Reading Changes to a Minibinder Against a Burkholderia Protein

The target is a type III secretion protein from Burkholderia, or possibly one domain of it.

Target sequence: MPDDDHVVLQRFFASGGSIRMLADVERRDLDTLYAYATQLFDMGELHAARNFFLMLARVDHWNFDYWFALGLCQQRLARHDEAIFCFSRAGMIGVDDPRASYHAGVSYRLAGNLDYAAKAFRAALNWCGERDGHRDIKANAMQQLAQCEGET

Starting binder: MSKKKMTAEELIKKIEEELKKYAKDNDIDISEEKIEELLRIAEELMEGSEVSEPLFRLILIAFILSLND

This is the structural model for those sequences.
Amino acid sequence: MPDDDHVVLQRFFASGGSIRMLADVERRDLDTLYAYATQLFDMGELHAARNFFLMLARVDHWNFDYWFALGLCQQRLARHDEAIFCFSRAGMIGVDDPRASYHAGVSYRLAGNLDYAAKAFRAALNWCGERDGHRDIKANAMQQLAQCEGET
Amino acid sequence: MSKKKMTAEELIKKIEEELKKYAKDNDIDISEEKIEELLRIAEELMEGSEVSEPLFRLILIAFILSLND
């Protein structure tokens, strides 16, 4: 059975070759939608938040924050294959941002894929470098990597 | 300009109408409890807000996706 999300979105964005659905959408509309999605996420309405972030990523699919937030929703929903896909899309957009690799590592670990988790955490450390702005995520990635390598 | 914005009250009513129409048009058996849940979320989320027509369409699609959750 095809993904119901895929069919619904395809219907609204691609049907009839029309771009009317996206007509007059402004950055402020997307910012408001993002704020709503974040509020839903913080309230624990994870399924609704996921659907709002999915809309955002489909409208502006070259936005790091939209794919990253969608990934976090999928991760909290324990949909780790989907989360890793989202973090991979975010990582292609923000290649020097260690957050995408770090959270992909978390989802790999939670899914039991320790080899891939370790690789993802090493990639996150590479993107951290020695920058002060990445100190917390660097420490977290080192701890996670040690845990992955200590387990057999 | 003000004619292009919807109040939270107008938005909630319109969302309910559109969700029910979508379900009927696509032969989706949706419970009243599910509709009420989505409307409660919409009300909490958008309290006091005014929403442009393009933004409303995006919000509506997101709630239509939620019918399949």

All structures and binding changes described here come from computational prediction, and none has been observed experimentally.

Problem. Ile64, in the binder's third helix, rests against target Phe12. What does I64M do?

Solution. Predicted affinity decreases, and the starting design remains the parent. Met64 finds no lasting partner, perhaps because its flexible chain settles against the ring less readily than compact isoleucine.

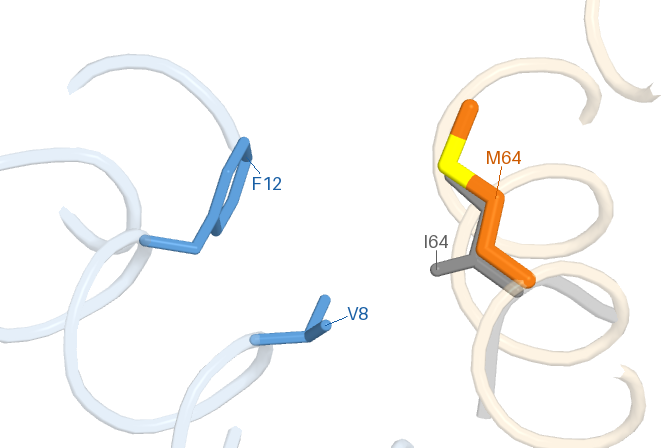
I64M near target Val8 and Phe12, with the old side chain gray, the new one orange and target residues blue. Each close-up shows one of several predicted models, with close polar atoms joined by dashes; the discussion ignores those that don't recur across predictions.

Problem. Neighboring Leu65 reaches target Asp5, Val8, Leu9, Asn51 and Met55. How does L65I fare?

Solution. Computed binding goes down sharply. Of those partners, Ile65 retains only Leu9 and Asn51. Isoleucine branches close to the backbone and probably lacks the reach this site needs.

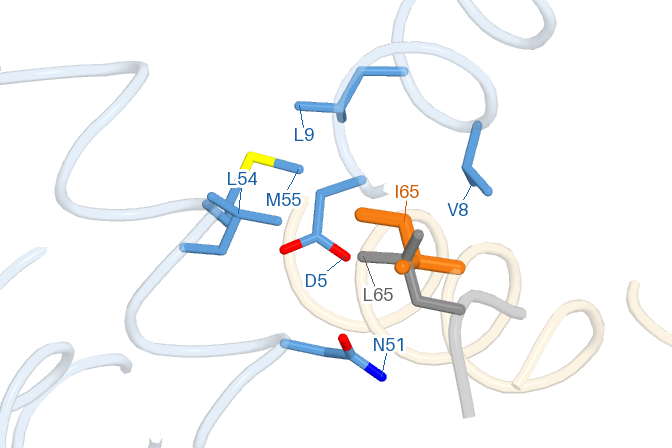
L65I among target Asp5, Val8, Leu9, Asn51 and Met55.

Problem. Binder Ile41 grazes target Leu40 and Glu45, Arg57 touches Met21, Leu58 meets Val25 and Leu33, and Ala62 faces Phe52. What follows from I41T+R57A+L58N+A62Q?

Solution. The predicted effect is strongly negative. The binder shifts, with Asn58 hydrogen-bonding to the backbone of target Leu22 and Gln62 lying against target Asn51, Phe52 and Met55. Burying polar amides on this greasy surface may be costly, though no change is tested alone.

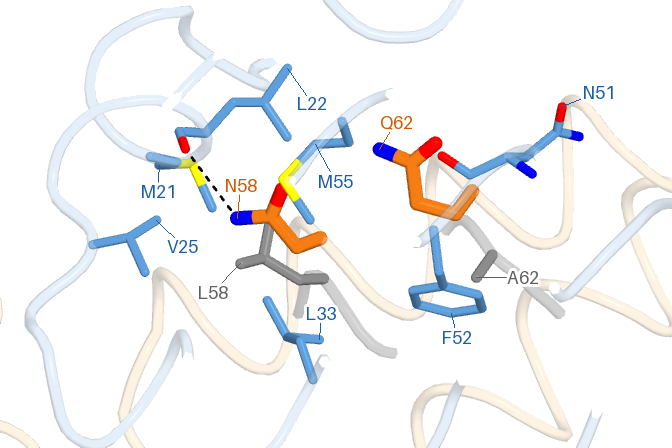
L58N and A62Q near target Leu22, Leu33, Asn51, Phe52 and Met55.

Problem. Leu45, in the binder's second helix, contacts target Tyr36, Gln39, Leu40 and Phe52. Pro54 touches target Asp24 and Val25, Leu65 is as before, and Ser66 hydrogen-bonds to target Asn51. What about L45R+P54Y+L65I+S66H?

Solution. This variant is far inferior by the score. In a shifted pose, Arg45 hydrogen-bonds to target Gln39 but leaves Leu40 and Phe52, while His66 lacks the bond to Asn51. L65I, harmful alone, could account for much of the loss.

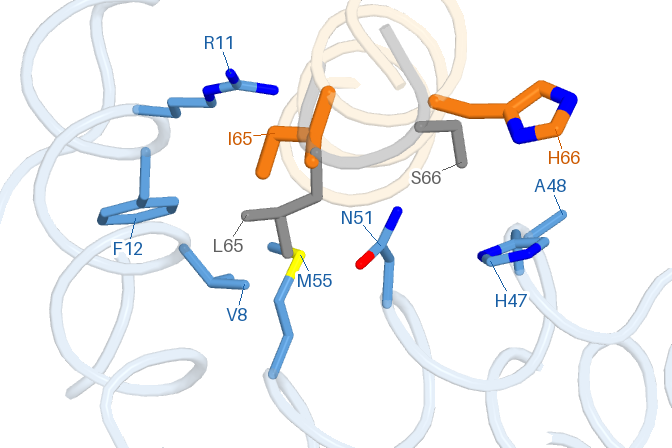
L65I and S66H near target Val8, Arg11, Ala48 and Asn51.

Problem. Ile59, in the third helix, lies against target Tyr36 and Phe52. How does I59Y compare with the parent?

Solution. It is predicted to be very damaging. No reliable pose emerges, so new contacts cannot be read; tyrosine may be too bulky beside these rings.

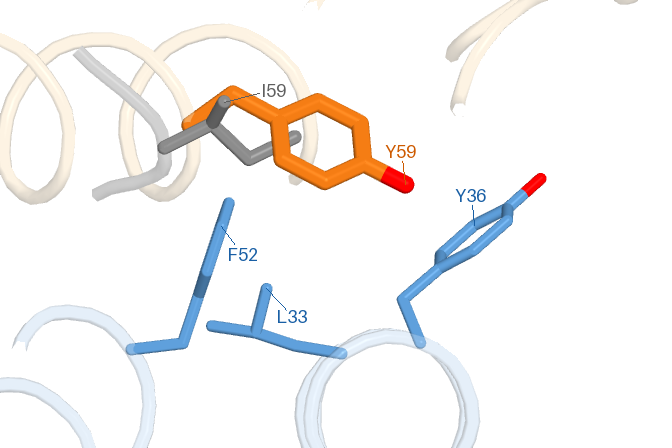
I59Y beside target Leu33, Tyr36 and Phe52.

Problem. Ser49, in a binder loop, only brushes target Tyr36. What is the effect of S49M?

Solution. Predicted affinity decreases greatly. Met49 does reach Tyr36, while the salt bridge from binder Arg40 to target Glu45 disappears. These contacts do not clearly explain so large a drop.

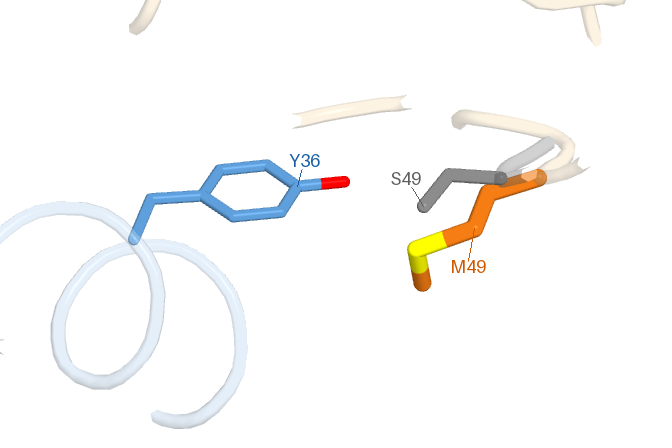
S49M beside target Tyr36.

Problem. Binder Arg40 forms that salt bridge, while Leu45, Leu58 and Ala62 cover largely hydrophobic target surface. What happens with R40Q+L45K+L58R+A62T?

Solution. Computed binding goes down steeply, and the binder's placement is uncertain. Putting charges where leucines lay is a plausible cause, but cannot be separated from the other changes.

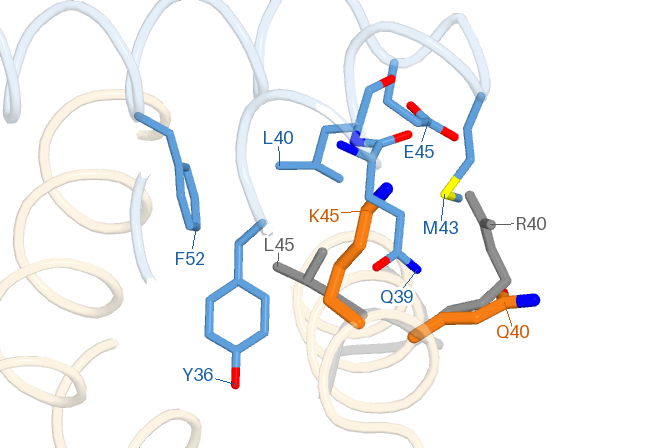
L45K and R40Q near target Tyr36, Leu40, Glu45 and Phe52, with the variant laid onto the parent's pose.

Problem. Binder Leu45 still meets target Tyr36, Gln39, Leu40 and Phe52. What does L45Y do?

Solution. It is predicted to be tolerated, without displacing the parent. The binder shifts, Tyr45 lies against target Ala35, Tyr36 and Gln39, and Lys34 replaces Arg40 as the salt-bridge partner of target Glu45. The ring seems to offer an equivalent nonpolar surface.

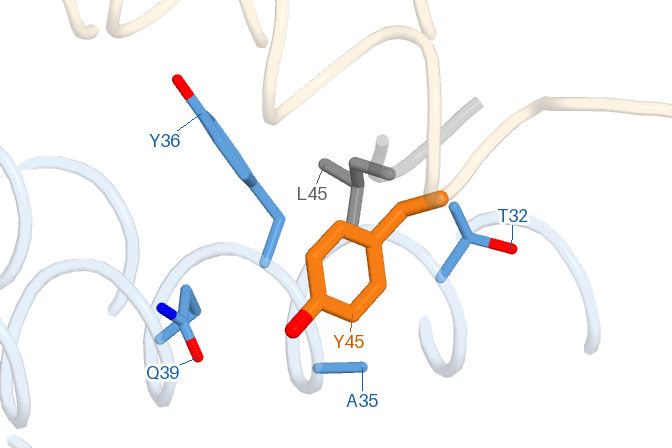
L45Y near target Ala35, Tyr36 and Gln39, with the parent laid onto the new pose.

Problem. Binder Ser49 sits just within reach of target Tyr36. How does S49Q fare?

Solution. Predicted affinity increases, and this variant becomes the parent. Gln49 both touches Tyr36 and hydrogen-bonds to it. Since methionine also reaches the ring yet fares badly, the polar amide probably matters more than length.

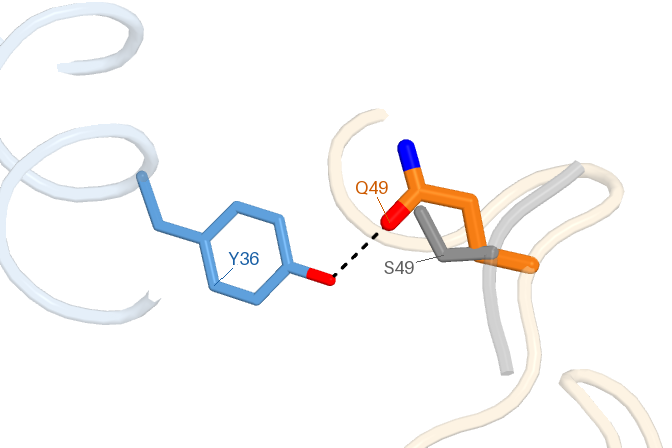
S49Q beside target Tyr36.

Problem. Binder Tyr22 touches target Phe12, Val51 skims Tyr36, Leu55 contacts Asp29, Thr32 and Leu33, and Leu58 meets Val25 and Leu33. What results from Y22R+V51I+L55Y+L58K?

Solution. The predicted effect is heavily negative. The binder adopts a different pose in which Arg22 and Ile51 have no stable partners, and Tyr55 and Lys58 hardly reach the target. Losing the leucines that cover target Leu33 is a likely contributor.

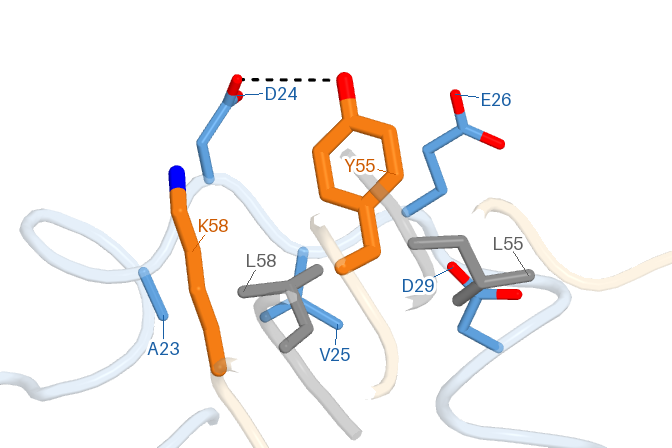
L55Y and L58K near target Ala23, Asp24 and Asp29, with the parent laid onto the new pose.

Problem. Binder Ala42 has no regular partner. Ala62 touches target Asn51 and Phe52, Leu65 meets Val8, Leu9, Asn51 and Met55, and Ser66 hydrogen-bonds to Asn51. What about A42L+A62G+L65M+S66T?

Solution. This variant is superior by the score, and all four changes are carried forward. In a shifted pose, Leu42 reaches target Tyr36, Gly62 makes little contact, and Met65 touches Asn51 and Met55. Thr66 keeps the Asn51 bond and adds target His47 and Ala48, while binder Lys34 pairs with Glu45. Added nonpolar contact may help, but no single change can be credited.

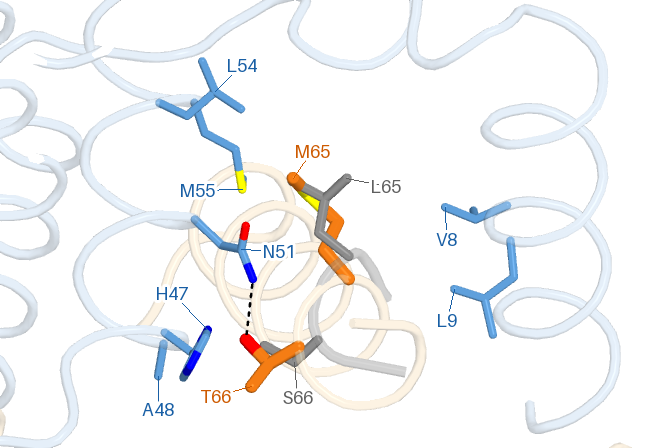
L65M and S66T near target His47, Ala48, Asn51 and Met55.

Problem. Pro54, at the start of the third helix, rests on target Asp24 and Val25. What does P54T do?

Solution. Computed binding is essentially unchanged, and the parent stays. Thr54 keeps the Val25 contact, while gains and losses elsewhere apparently cancel.

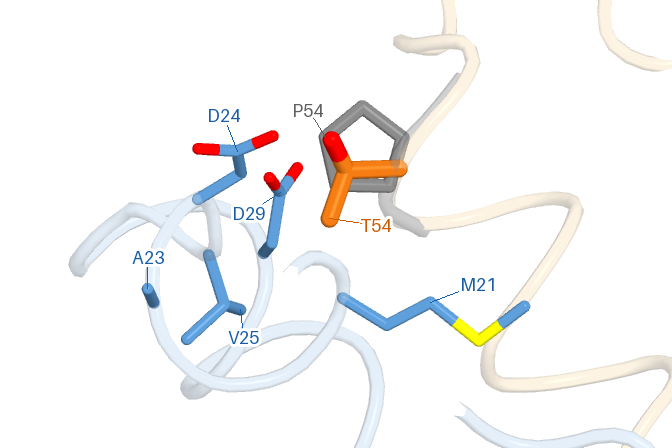
P54T near target Asp24 and Val25.

Problem. Lys21, in the binder's first helix, makes no lasting target contact. How does K21R fare?

Solution. The predicted effect is neutral. Arg21 also lacks a partner, so exchanging these positive side chains probably matters little.

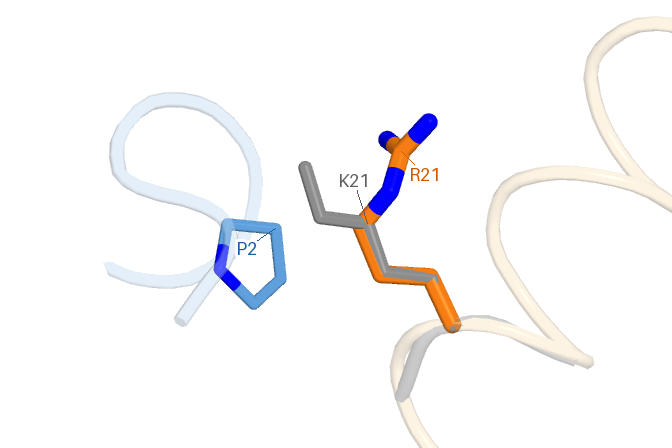
K21R with target Pro2, the parent laid onto the new pose.

Problem. Phe56, in the third helix, has no steady partner on the target. What follows from F56E?

Solution. Predicted affinity holds about level. Glu56 stays out of the interface too, which likely explains why a charge is accepted here.

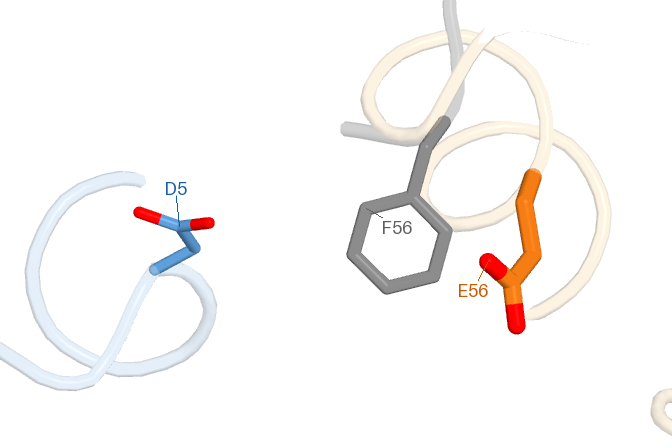
F56E with target Asp5.

Problem. Binder Arg57 now only grazes target Met21. What is the effect of R57Q?

Solution. The variant is about equal by the score. Gln57 settles against Met21, while binder Leu58 loses target Val25. The positive charge appears dispensable.

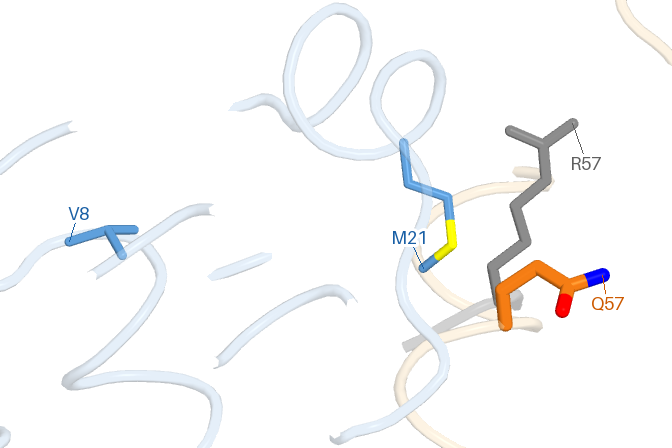
R57Q near target Val8 and Met21.

Problem. The parent still has Pro54 against target Asp24 and Val25. What does P54L do?

Solution. It is predicted to be tolerated, but is not kept. Leu54 touches target Leu22 and Val25, as binder Leu58 loses Val25, suggesting that contact is merely redistributed.

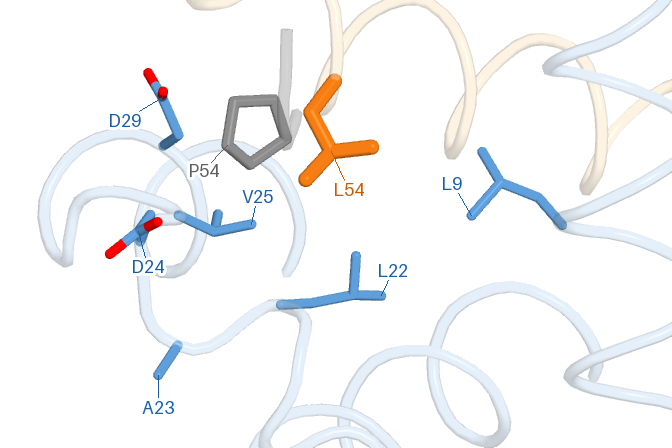
P54L near target Leu22, Asp24 and Val25.

Problem. Binder Lys3 forms a salt bridge with target Glu26, Leu45 touches Ala35 and Tyr36, and Leu58 meets Val25, Leu33 and Met55. Thr66 contacts target His47 and Ala48 and bonds to Asn51. How does K3N+L45F+L58F+T66H fare?

Solution. Computed binding hardly moves, so the parent stands. Phe58 extends to target Leu22, Leu56 and Val59, and Phe45 adds Thr32. However, Asn3 loses the salt bridge and His66 the hydrogen bond, which may offset the extra hydrophobic contact.

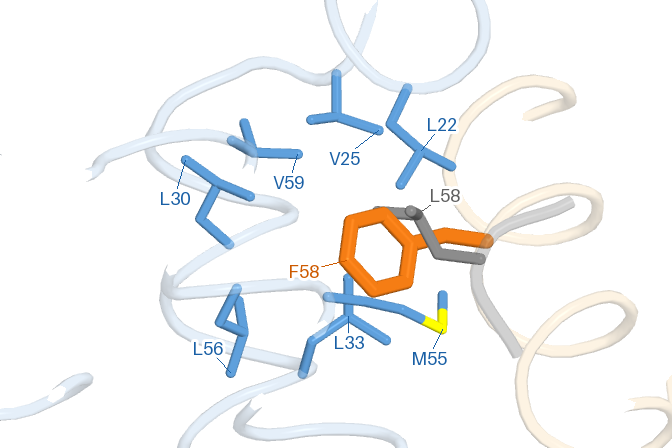
L58F among target Leu22, Val25, Leu33, Met55, Leu56 and Val59.

Problem. Binder Arg57 remains in faint contact with target Met21. What about R57F?

Solution. Predicted affinity stays much the same. Phe57 lies against Met21, but with glutamine doing equally well, this position seems peripheral.

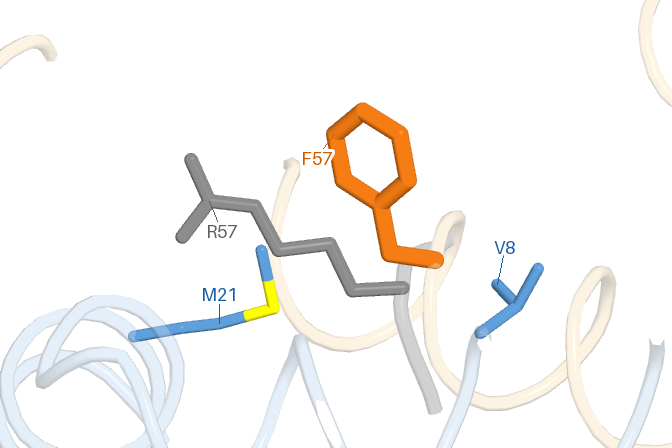
R57F near target Val8 and Met21.

Problem. Glu37, in the second helix, brushes target Met43, and in the starting design lay close to target Glu45. What does E37H do?

Solution. The predicted effect is positive, and the change is kept. His37 touches target Glu45 and hydrogen-bonds to it. Replacing a negative charge with a hydrogen-bond donor probably suits this acidic neighbor.

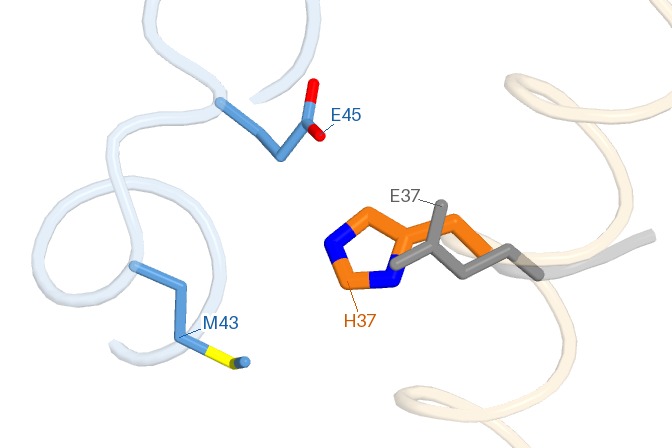
E37H near target Met43 and Glu45.

The best design overall carries E37H+A42L+S49Q+A62G+L65M+S66T. Its predicted binding is far better than the start's, and its modelled interface is confident.

Final binder: MSKKKMTAEELIKKIEEELKKYAKDNDIDISEEKIEHLLRILEELMEGQEVSEPLFRLILIGFIMTLND

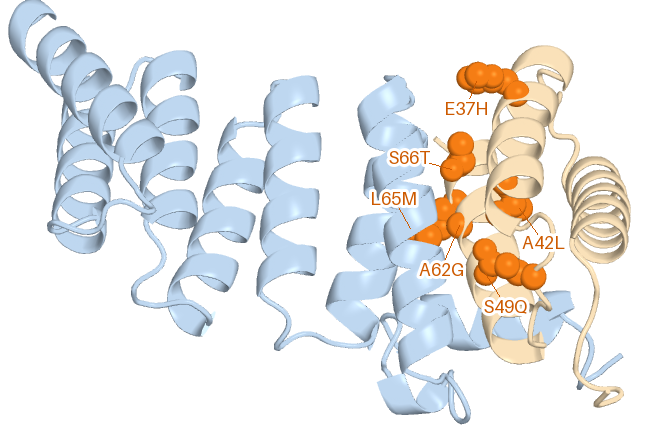
The final complex, with the target pale blue, the binder pale orange and side chains that differ from the start as orange spheres.

The predictions favor a hydrophobic third helix. Leu55 and Leu58 cover the target around Val25, Thr32 and Leu33, while Leu60, Ile61, Ile64 and Met65 cover target Leu9, Phe12, Phe13 and Met55. Binder Ile41, Leu42, Leu45 and Phe63 surround target Tyr36. Aromatic rings appear acceptable at positions 45 and 58, and position 62 is small in every favored design.

Around this core, the predictions favor matched polar partners: Lys34 and His37 for target Glu45, Ser52 for target Asp29, and Thr66 and Asp69 for target Asn51. Glutamine is favored at 49, although its bond to Tyr36 is not evident in the final model. Positions 21, 54, 56 and 57 accept single changes with little predicted effect.

The predictions argue against methionine at 49 or 64, tyrosine at 59 and isoleucine at 65. They also disfavor charged or amide side chains at 45 and 58, though that evidence comes only from combined changes.